# Substitutions in a minibinder against a Bacillales GRAM domain-containing protein

The target was a GRAM domain-containing protein from Bacillales, possibly a single domain of it.

Target sequence: MKLKRNESIVQENIAANLFRGREGVGGKLTITSERLYFQPHSHNNQTQPLELHLNDITAVEKRNTLFVIPNGMKIKMHNGQEHKFVVWKRAEIIGMIQDTKMKQKMTVIIKTR

Starting binder sequence: MDEEEEEEFIDALKQFIKIAKKRGLSRKTTIRLITKLIDGFNAGDDSGIVDVFVELEKILENQ

The predicted pose of the binder on its target:
């Protein structure tokens, strides 16, 4: 991925699996100051990255489905789309996303005063 | 080894076993998946750990 001028990396190389219907696509998730970026592994049929801008995210939630392990998260977008991920340390990752969104919001407020 | 990380992993194993029993997962499959989880954790292989969680979800969906 190419970073924008004022964009910084918060955390990269997060192991993740993104669900496309009933298929999981393994790859790496990166959290930046502006977006979530998911790059599928090269051996997948679909390698098109998924880009979710923090401003477009309305919620990051634990995914408590009929399955078992508290390592799923769901990212809700303003347009009604939802993206379901499996990650290892989900509480830490959700916290990083929420903190990054809060910092972005605080920065905008300070500058507009 | 981070004590918090080890505690989180042990808690994840306990939850895995509880749900496997509740959902009727075979002992053979349960042991196989737990072994993969332990191996991934010991190797620091987060991708391997994620893969096991995904495999479990797929197995339970097919029940």
């Amino acid at each position: 991925m190419k970073l924008k001028r004022n964009e910084s990396i918060v955390q990269e190389n997060i192991a993740a699996n993104l669900f496309r219907g009933r298929e999981g696509v393994g790859g790496k998730l990166t959290i930046t100051s502006e977006r979530l970026y998911f790059q599928p592994h090269s051996h997948n049929n679909q390698t098109q990255p998924l880009e979710l801008h923090l401003n477009d995210i309305t919620a990051v939630e634990k995914r408590n489905t009929l399955f078992v392990i508290p390592n799923g998260m769901k990212i809700k977008m303003h347009n009604g789309q939802e993206h379901k991920f499996v990650v290892w340390k989900r509480a830490e990752i959700i916290g990083m996303i929420q903190d990054t969104k809060m910092k972005q919001k605080m920065t905008v407020i300070i500058k507009t005063r | 080894m981070d004590e918090e990380e080890e505690e989180e992993f042990i808690d994840a194993l306990k939850q895995f076993i509880k749900i496997a029993k509740k959902r009727g997962l075979s002992r053979k499959t349960t042991i196989r998946l737990i072994t993969k989880l332990i191996d991934g954790f010991n190797a620091g292989d987060d991708s391997g750990i994620v893969d096991v969680f995904v495999e479990l979800e797929k197995i339970l969906e097919n029940q």

Nothing was tested at the bench, so all structures and effects on binding are computed predictions.

## Histidine in place of Asp51 and alanine in place of Val54

With these substitutions in its third helix, the binder was predicted to bind better. The starting design had no reliable placement on the target, whereas this variant settled with Ala54 against target Asn17 and with His51 making no lasting contact. A smaller residue at position 54 may have let the helix approach the target's strands, but the substitutions were not tested separately. The variant became the template, the best design so far and the basis for further changes.

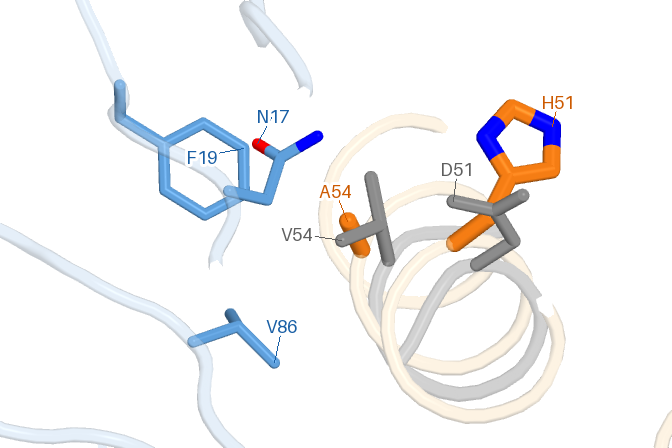
Alanine in place of Val54 and histidine in place of Asp51, with target Asn17, Phe19 and Val86; old side chains are gray, new ones orange and target residues blue. Dashes in these pictures mark polar contacts in a single prediction; the text goes by what most predictions agree on, which may be fewer bonds.

## Histidine in place of Val50

This substitution was predicted to be very harmful. Val50, in the third helix, had rested on target Ala15, Ala16, Asn17, Val86, Val87 and Trp88, and with histidine no credible complex emerged. The larger, polar ring probably suited this mostly nonpolar patch poorly. Valine was retained.

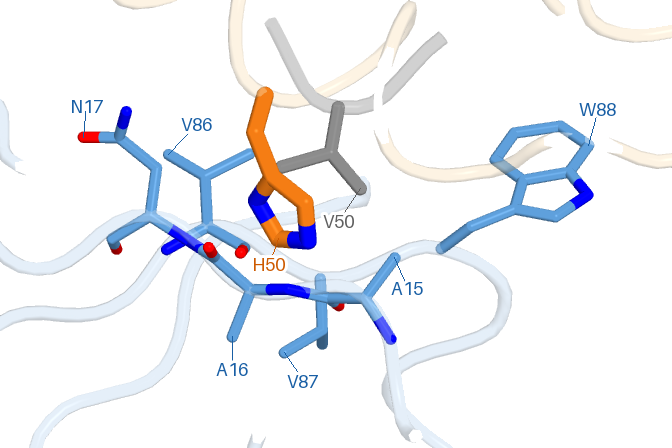
Histidine in place of Val50, overlaid on the earlier pose, with target Ala15, Ala16, Asn17, Val86, Val87 and Trp88.

## Valine in place of Phe9

Predicted binding was essentially unchanged. Phe9, in the first helix, had lain against target Trp88, while the shorter valine made no consistent contact. Binder Glu5 also stopped packing on target Lys89. Binder Phe41 now touched Trp88, however, which may have compensated. The template stayed as it was.

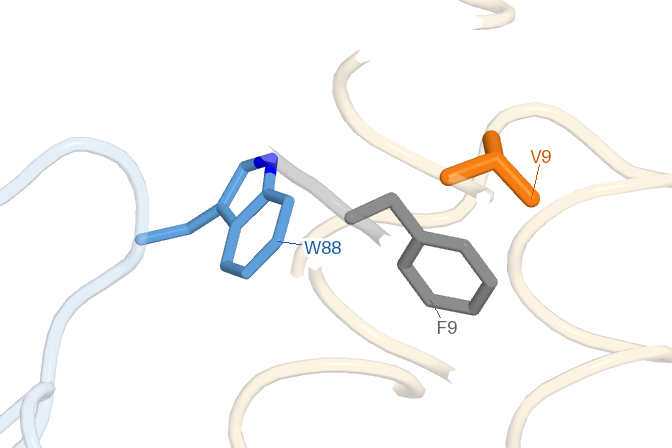
Valine in place of Phe9, with target Trp88.

## Threonine in place of Phe53

The variant was predicted to bind far worse. In the template's third helix, Phe53 spanned target Ile69, Asn71 and Trp88; with threonine, the binder could not be placed with confidence. A small, polar side chain presumably could not cover the surface that the aromatic ring had buried. Phe53 was kept.

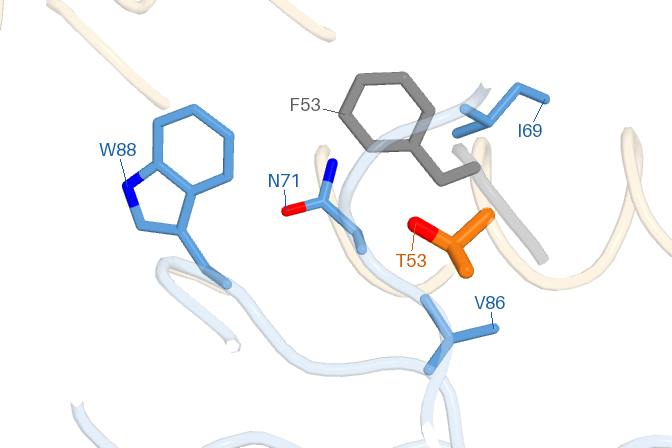
Threonine in place of Phe53, overlaid on the earlier pose, with target Ile69, Asn71, Val86 and Trp88.

## Leucine in place of Val50

Leucine was predicted to be harmful. It kept valine's partners except target Asn17, but the pose shifted. Binder Ala12 left target Trp88, binder Ser47 lost its hydrogen bond to target Lys28, and the salt bridge to target Lys89 passed from binder Glu5 to Asp2. Since leucine is also nonpolar, its size or shape was the likely difficulty. It was not adopted.

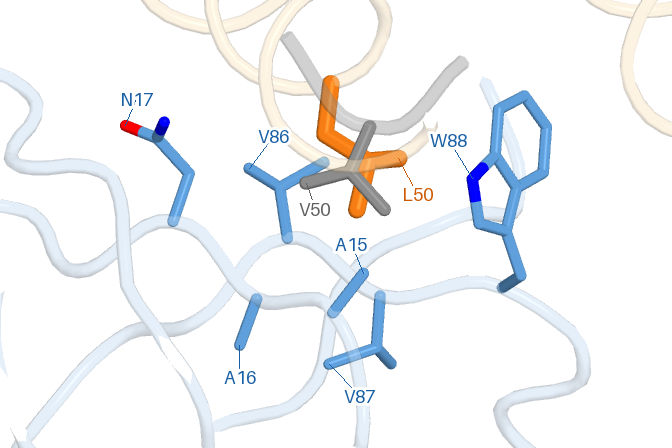
Leucine in place of Val50, with target Ala15, Ala16, Asn17, Val86, Val87 and Trp88.

## Tyrosine in place of Glu5 and methionine in place of Val50

Together, these were predicted to make binding much worse, and no dependable pose was found. Tyrosine removed the charge with which Glu5, in the first helix, had paired with target Lys89. Methionine put a longer chain on the patch that Val50 had occupied. Either could have been responsible, and both were discarded.

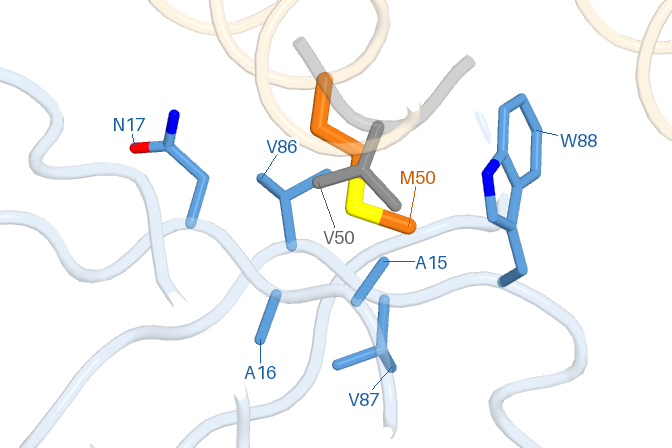
Methionine in place of Val50, with target Ala15, Ala16, Asn17, Val86, Val87 and Trp88.

## Arginine in place of Glu5 and tyrosine in place of Phe9

This pair was predicted to be harmless, though of no benefit. Neither new residue held a contact, so the salt bridge from position 5 to target Lys89 and the packing of position 9 on target Trp88 disappeared. Binder Glu8 and Gln15 met Trp88 instead, and Gln15 also reached target Pro70, perhaps offsetting the losses. The template was unchanged.

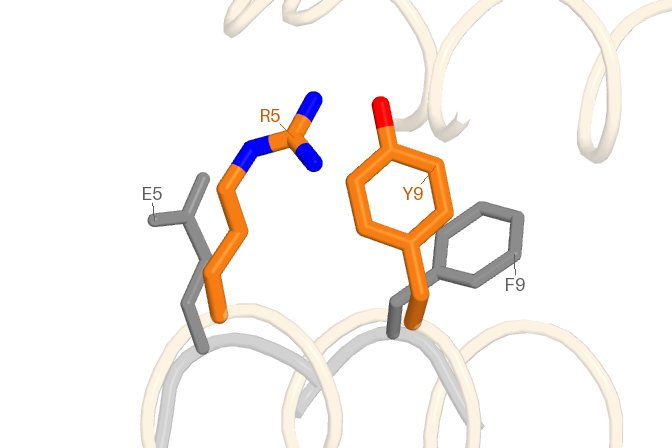
Arginine in place of Glu5 and tyrosine in place of Phe9, with the old binder overlaid on the new pose and no target residue near enough to draw.

## Glutamine in place of Ala12 and leucine in place of Lys58

The resulting variant was predicted to bind far better. Ala12, in the first helix, had touched only target Trp88. Glutamine also packed against target Ile69, Pro70 and Asn71, and its amide hydrogen-bonded to Asn71 and the Pro70 backbone. In the third helix, Lys58 had merely grazed the like-charged target Arg22, whereas leucine lay against target Phe19 and Glu23. Binder Glu5 gained packing and a hydrogen bond with Trp88.

Polar bonds to the target's loop and nonpolar cover for Phe19 were both plausible sources of the gain, and their shares could not be separated. This variant became the template.

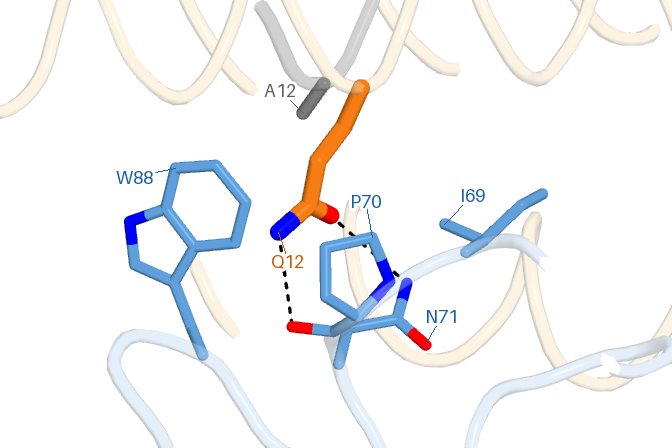
Glutamine in place of Ala12, with target Ile69, Pro70, Asn71 and Trp88.

## Lysine in place of Glu5

Reversing this charge was predicted to be very harmful. Glu5 had formed a salt bridge with target Lys89 and a hydrogen bond with target Trp88; lysine kept only packing on Trp88. Arginine had been tolerated here in a paired substitution, but before that hydrogen bond existed, suggesting that the new template depended more on the glutamate. Glu5 was retained.

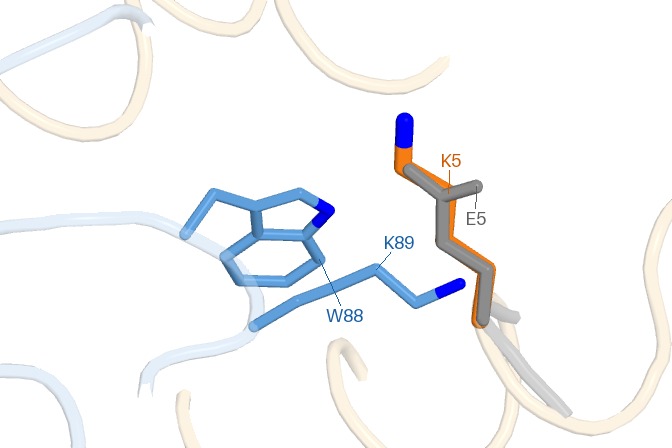
Lysine in place of Glu5, with target Trp88 and Lys89.

## Leucine in place of Phe9

Binding was predicted to be worse. Leucine only brushed target Trp88, and binder Glu5 lost its packing and hydrogen bond with that residue. Binder Phe41 moved into contact with Trp88, as it had with valine at position 9, but the earlier template had had no such hydrogen bond to lose. Phe9 may have helped support it, and was kept.

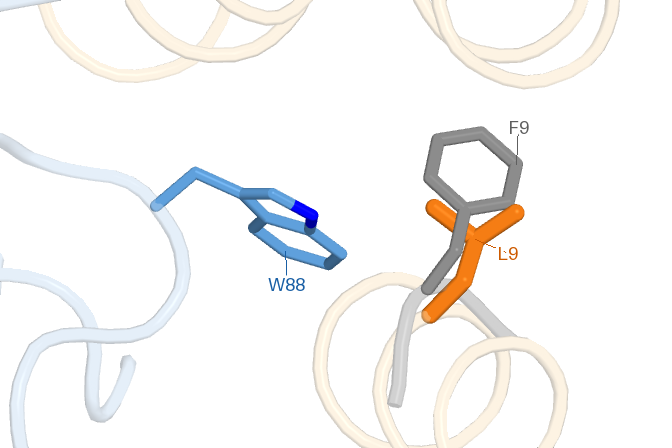
Leucine in place of Phe9, with target Trp88.

## Tyrosine in place of Phe9 and glutamine in place of Ser47

The combination was predicted to be harmful. Tyrosine still packed on target Trp88. In the third helix, Gln47 reached much further than serine, hydrogen-bonding to target Lys28 and His41 and to the backbone of target Ala16 and Gly27. Binder Glu5, however, lost its contacts with Trp88 and its packing on target Lys89. The added polar bonds apparently did not repay such losses, and neither substitution was carried forward.

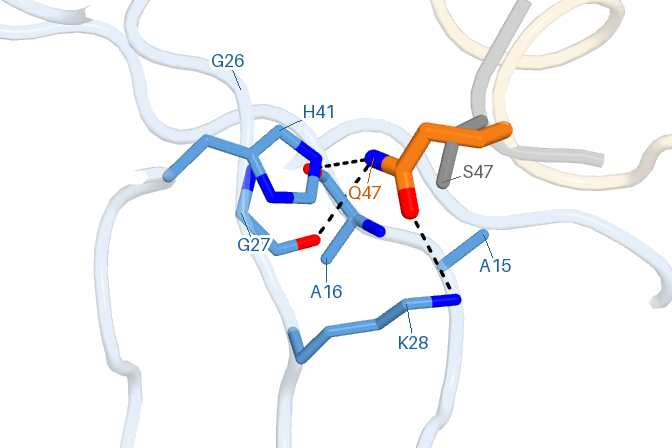
Glutamine in place of Ser47, with target Ala15, Ala16, Gly26, Gly27, Lys28 and His41.

## Leucine in place of both Phe9 and Gln15

The two leucines were predicted to be harmless, leaving binding about level with the template. Leu9 packed on target Trp88 this time. Gln15, further along the first helix, had only skimmed target Val68 and Ile69, whereas Leu15 settled on Ile69 and Pro70. Because Leu9 alone had been unfavorable, Leu15 may have offset it. The template was not replaced.

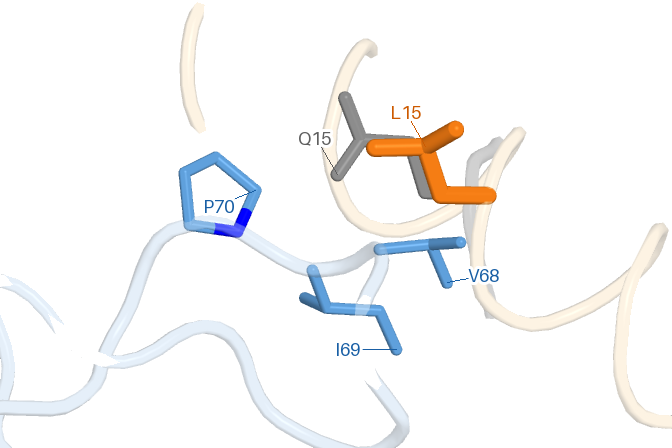
Leucine in place of Gln15, with target Val68, Ile69 and Pro70.

## Asparagine in place of Val50 and isoleucine in place of Phe53

This variant was predicted to bind much worse and had no trustworthy pose. Asparagine brought a polar amide to the nonpolar patch around target Val86, and isoleucine removed the ring that had lain on target Ile69 and Asn71. Both positions had already proved sensitive, so the loss could not be assigned to either. Both substitutions were dropped.

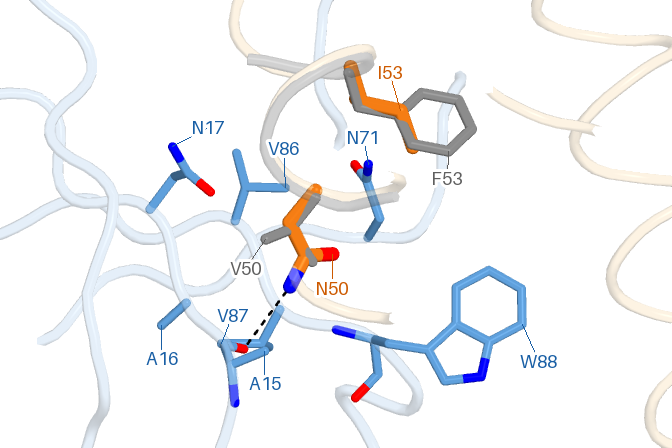
Asparagine in place of Val50 and isoleucine in place of Phe53, with target Ala15, Ala16, Asn17, Asn71, Val86, Val87 and Trp88.

## Leucine in place of Gln15

On its own, this substitution was predicted to be helpful. Leucine packed on target Ile69, which glutamine had hardly reached. Binder Glu5 stopped packing on target Trp88 but kept its hydrogen bond and salt bridge. A nonpolar side chain probably matched this hydrophobic stretch of loop better than an amide did. The variant became the template.

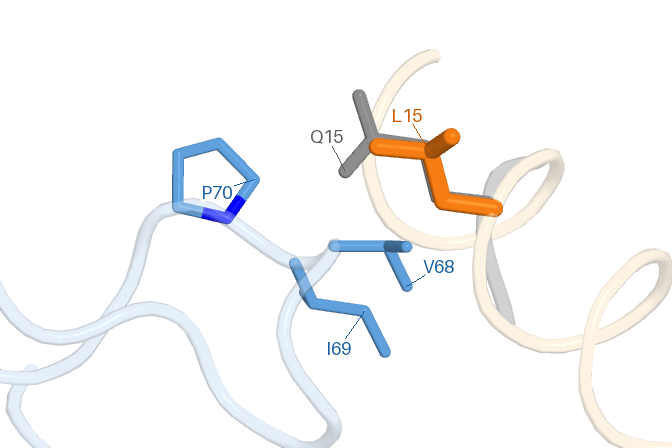
Leucine in place of Gln15, with target Val68, Ile69 and Pro70.

## Aspartate in place of Glu5 and glutamine in place of Glu61

A large loss in binding was predicted for this pair. Aspartate preserved the salt bridge to target Lys89, but lost the packing on it and the hydrogen bond to target Trp88. Position 61, late in the third helix, remained marginal with either residue. Binder Gln12 and Leu15 both left target Ile69. Aspartate may have been too short to serve both of Glu5's partners, although its effect was not isolated. Neither change was kept.

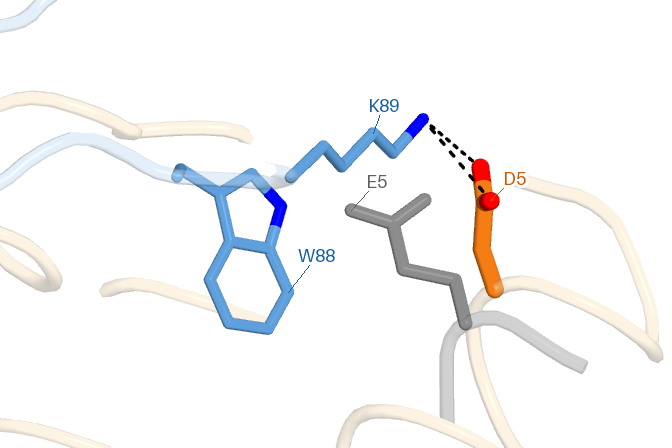
Aspartate in place of Glu5, with target Trp88 and Lys89.

## Glutamine in place of Phe9 and arginine in place of Glu57

These substitutions were predicted to be very harmful. Glu57, in the third helix, had packed on target Phe19, Thr65 and Leu66, formed a salt bridge with target Arg63 and hydrogen-bonded to the Leu66 backbone. Arginine lay on Phe19 and Ile69, lost both polar interactions and brought its positive charge near target Lys84. Gln9 scarcely reached target Trp88. Repulsion and lost packing may both have contributed, and the template stood.

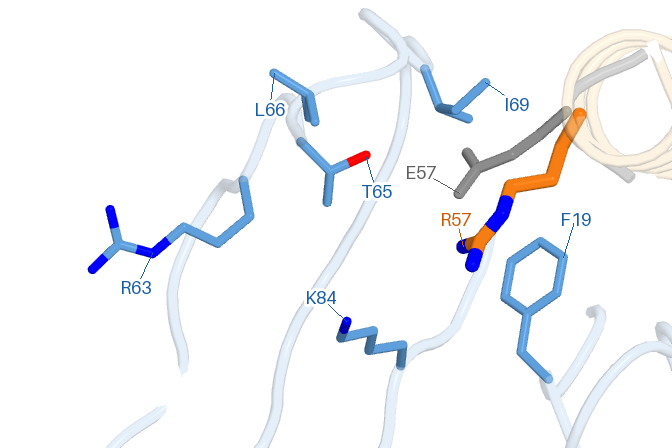
Arginine in place of Glu57, with target Phe19, Arg63, Thr65, Leu66, Ile69 and Lys84.

## Aspartate in place of Glu5 and histidine in place of Val50

The variant was predicted to bind far worse. Asp5 again kept only the salt bridge to target Lys89. His50 retained valine's partners and added hydrogen bonds to the backbone of target Ala15 and Trp88, but binder Phe53 left target Asn71 and binder Ala54 left target Asn17. The bulky ring may have displaced the third helix, although aspartate could have shared the cost. Both were set aside.

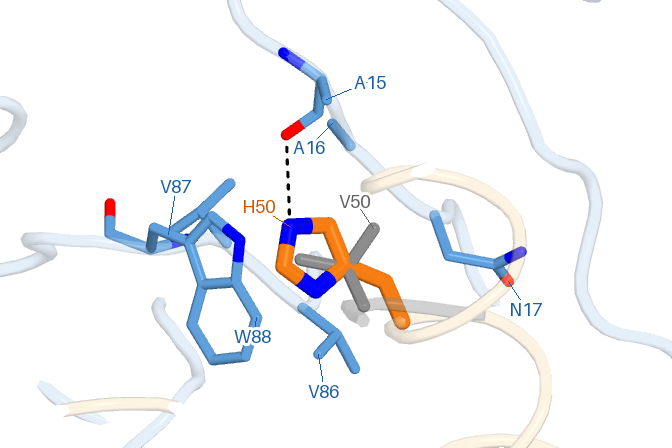
Histidine in place of Val50, with target Ala15, Ala16, Asn17, Val86, Val87 and Trp88.

## Glutamine in place of Glu57

Removing this charge was predicted to be very harmful. Like arginine, glutamine lay on target Phe19 and Ile69, without the salt bridge to target Arg63 or the hydrogen bond to the target Leu66 backbone. Binder Gln12 and Leu15 also lost Ile69. Glutamine is nearly the same size as glutamate, which pointed to the carboxylate as the important feature. Glu57 was retained.

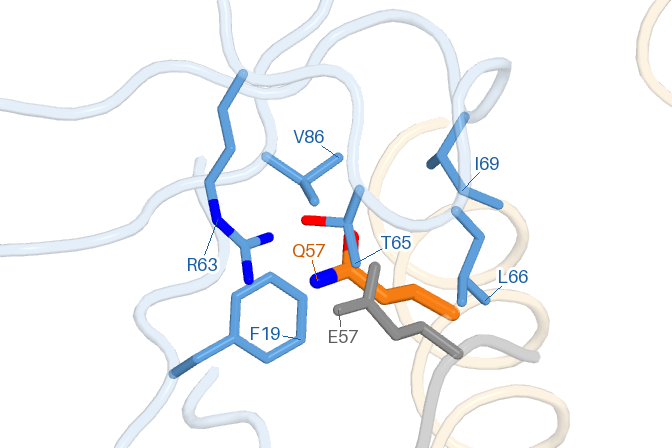
Glutamine in place of Glu57, with target Phe19, Arg63, Thr65, Leu66, Ile69 and Val86.

## Methionine in place of Val50

Methionine was predicted to make binding much worse. It touched the same target residues as valine, yet binder Phe53 and Ala54 again lost target Asn71 and Asn17, and binder Glu5 lost its hydrogen bond to target Trp88. As with histidine, a larger side chain probably unseated its neighbors. Valine stayed.

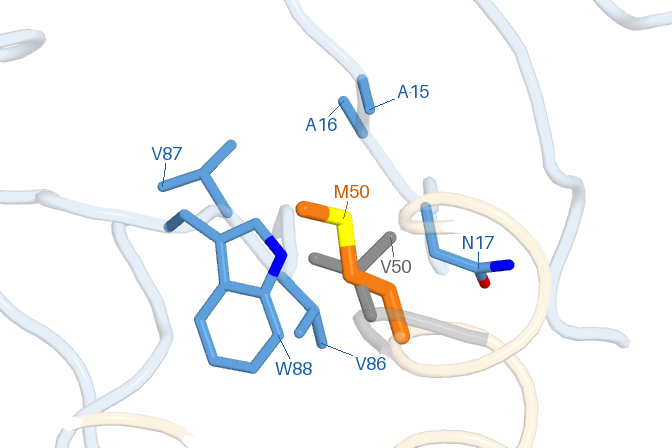
Methionine in place of Val50, with target Ala15, Ala16, Asn17, Val86, Val87 and Trp88.

## The final design

The best design carried glutamine in place of Ala12, leucine in place of Gln15, histidine in place of Asp51, alanine in place of Val54 and leucine in place of Lys58. It was predicted to bind far better than the starting design, with a confidently modelled interface.

Final binder sequence: MDEEEEEEFIDQLKLFIKIAKKRGLSRKTTIRLITKLIDGFNAGDDSGIVHVFAELELILENQ

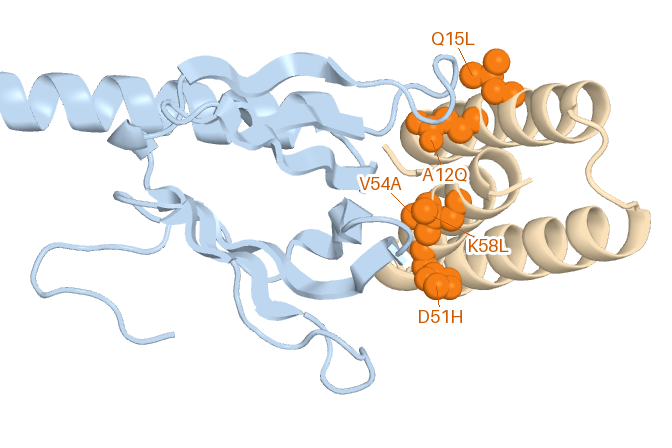
The final complex, with the target in pale blue, the binder in pale orange and side chains that differ from the start as orange spheres.

## What the predictions favored

In the binder's third helix, the predictions favored compact, nonpolar Val50 on the target's strands beside Trp88, aromatic Phe53 against target Ile69 and Asn71, and negatively charged Glu57 facing target Arg63. Small Ala54 and nonpolar Leu58 covered target Phe19, although each arrived with a second substitution. Binder Ile19, Leu56 and Leu60 packed on target Leu66, and binder Asp46 and Ile49 on target Trp88, but none of these was varied.

In the first helix, the favored residues were Glu5, bridging target Trp88 and Lys89; Phe9 against Trp88; Gln12, also introduced in a pair, hydrogen-bonding to target Asn71; and nonpolar Leu15 on target Ile69. The needs at positions 5 and 9 emerged only after Gln12 and Leu58 were in place.

The predictions argued against larger or polar residues at position 50, loss of the ring at position 53, loss of the negative charge at position 57 and, in the improved interface, lysine or probably aspartate at position 5. They also favored keeping the interface seated as a whole, since variants with extra hydrogen bonds at position 47 or 50 lost contacts elsewhere and were predicted to bind worse.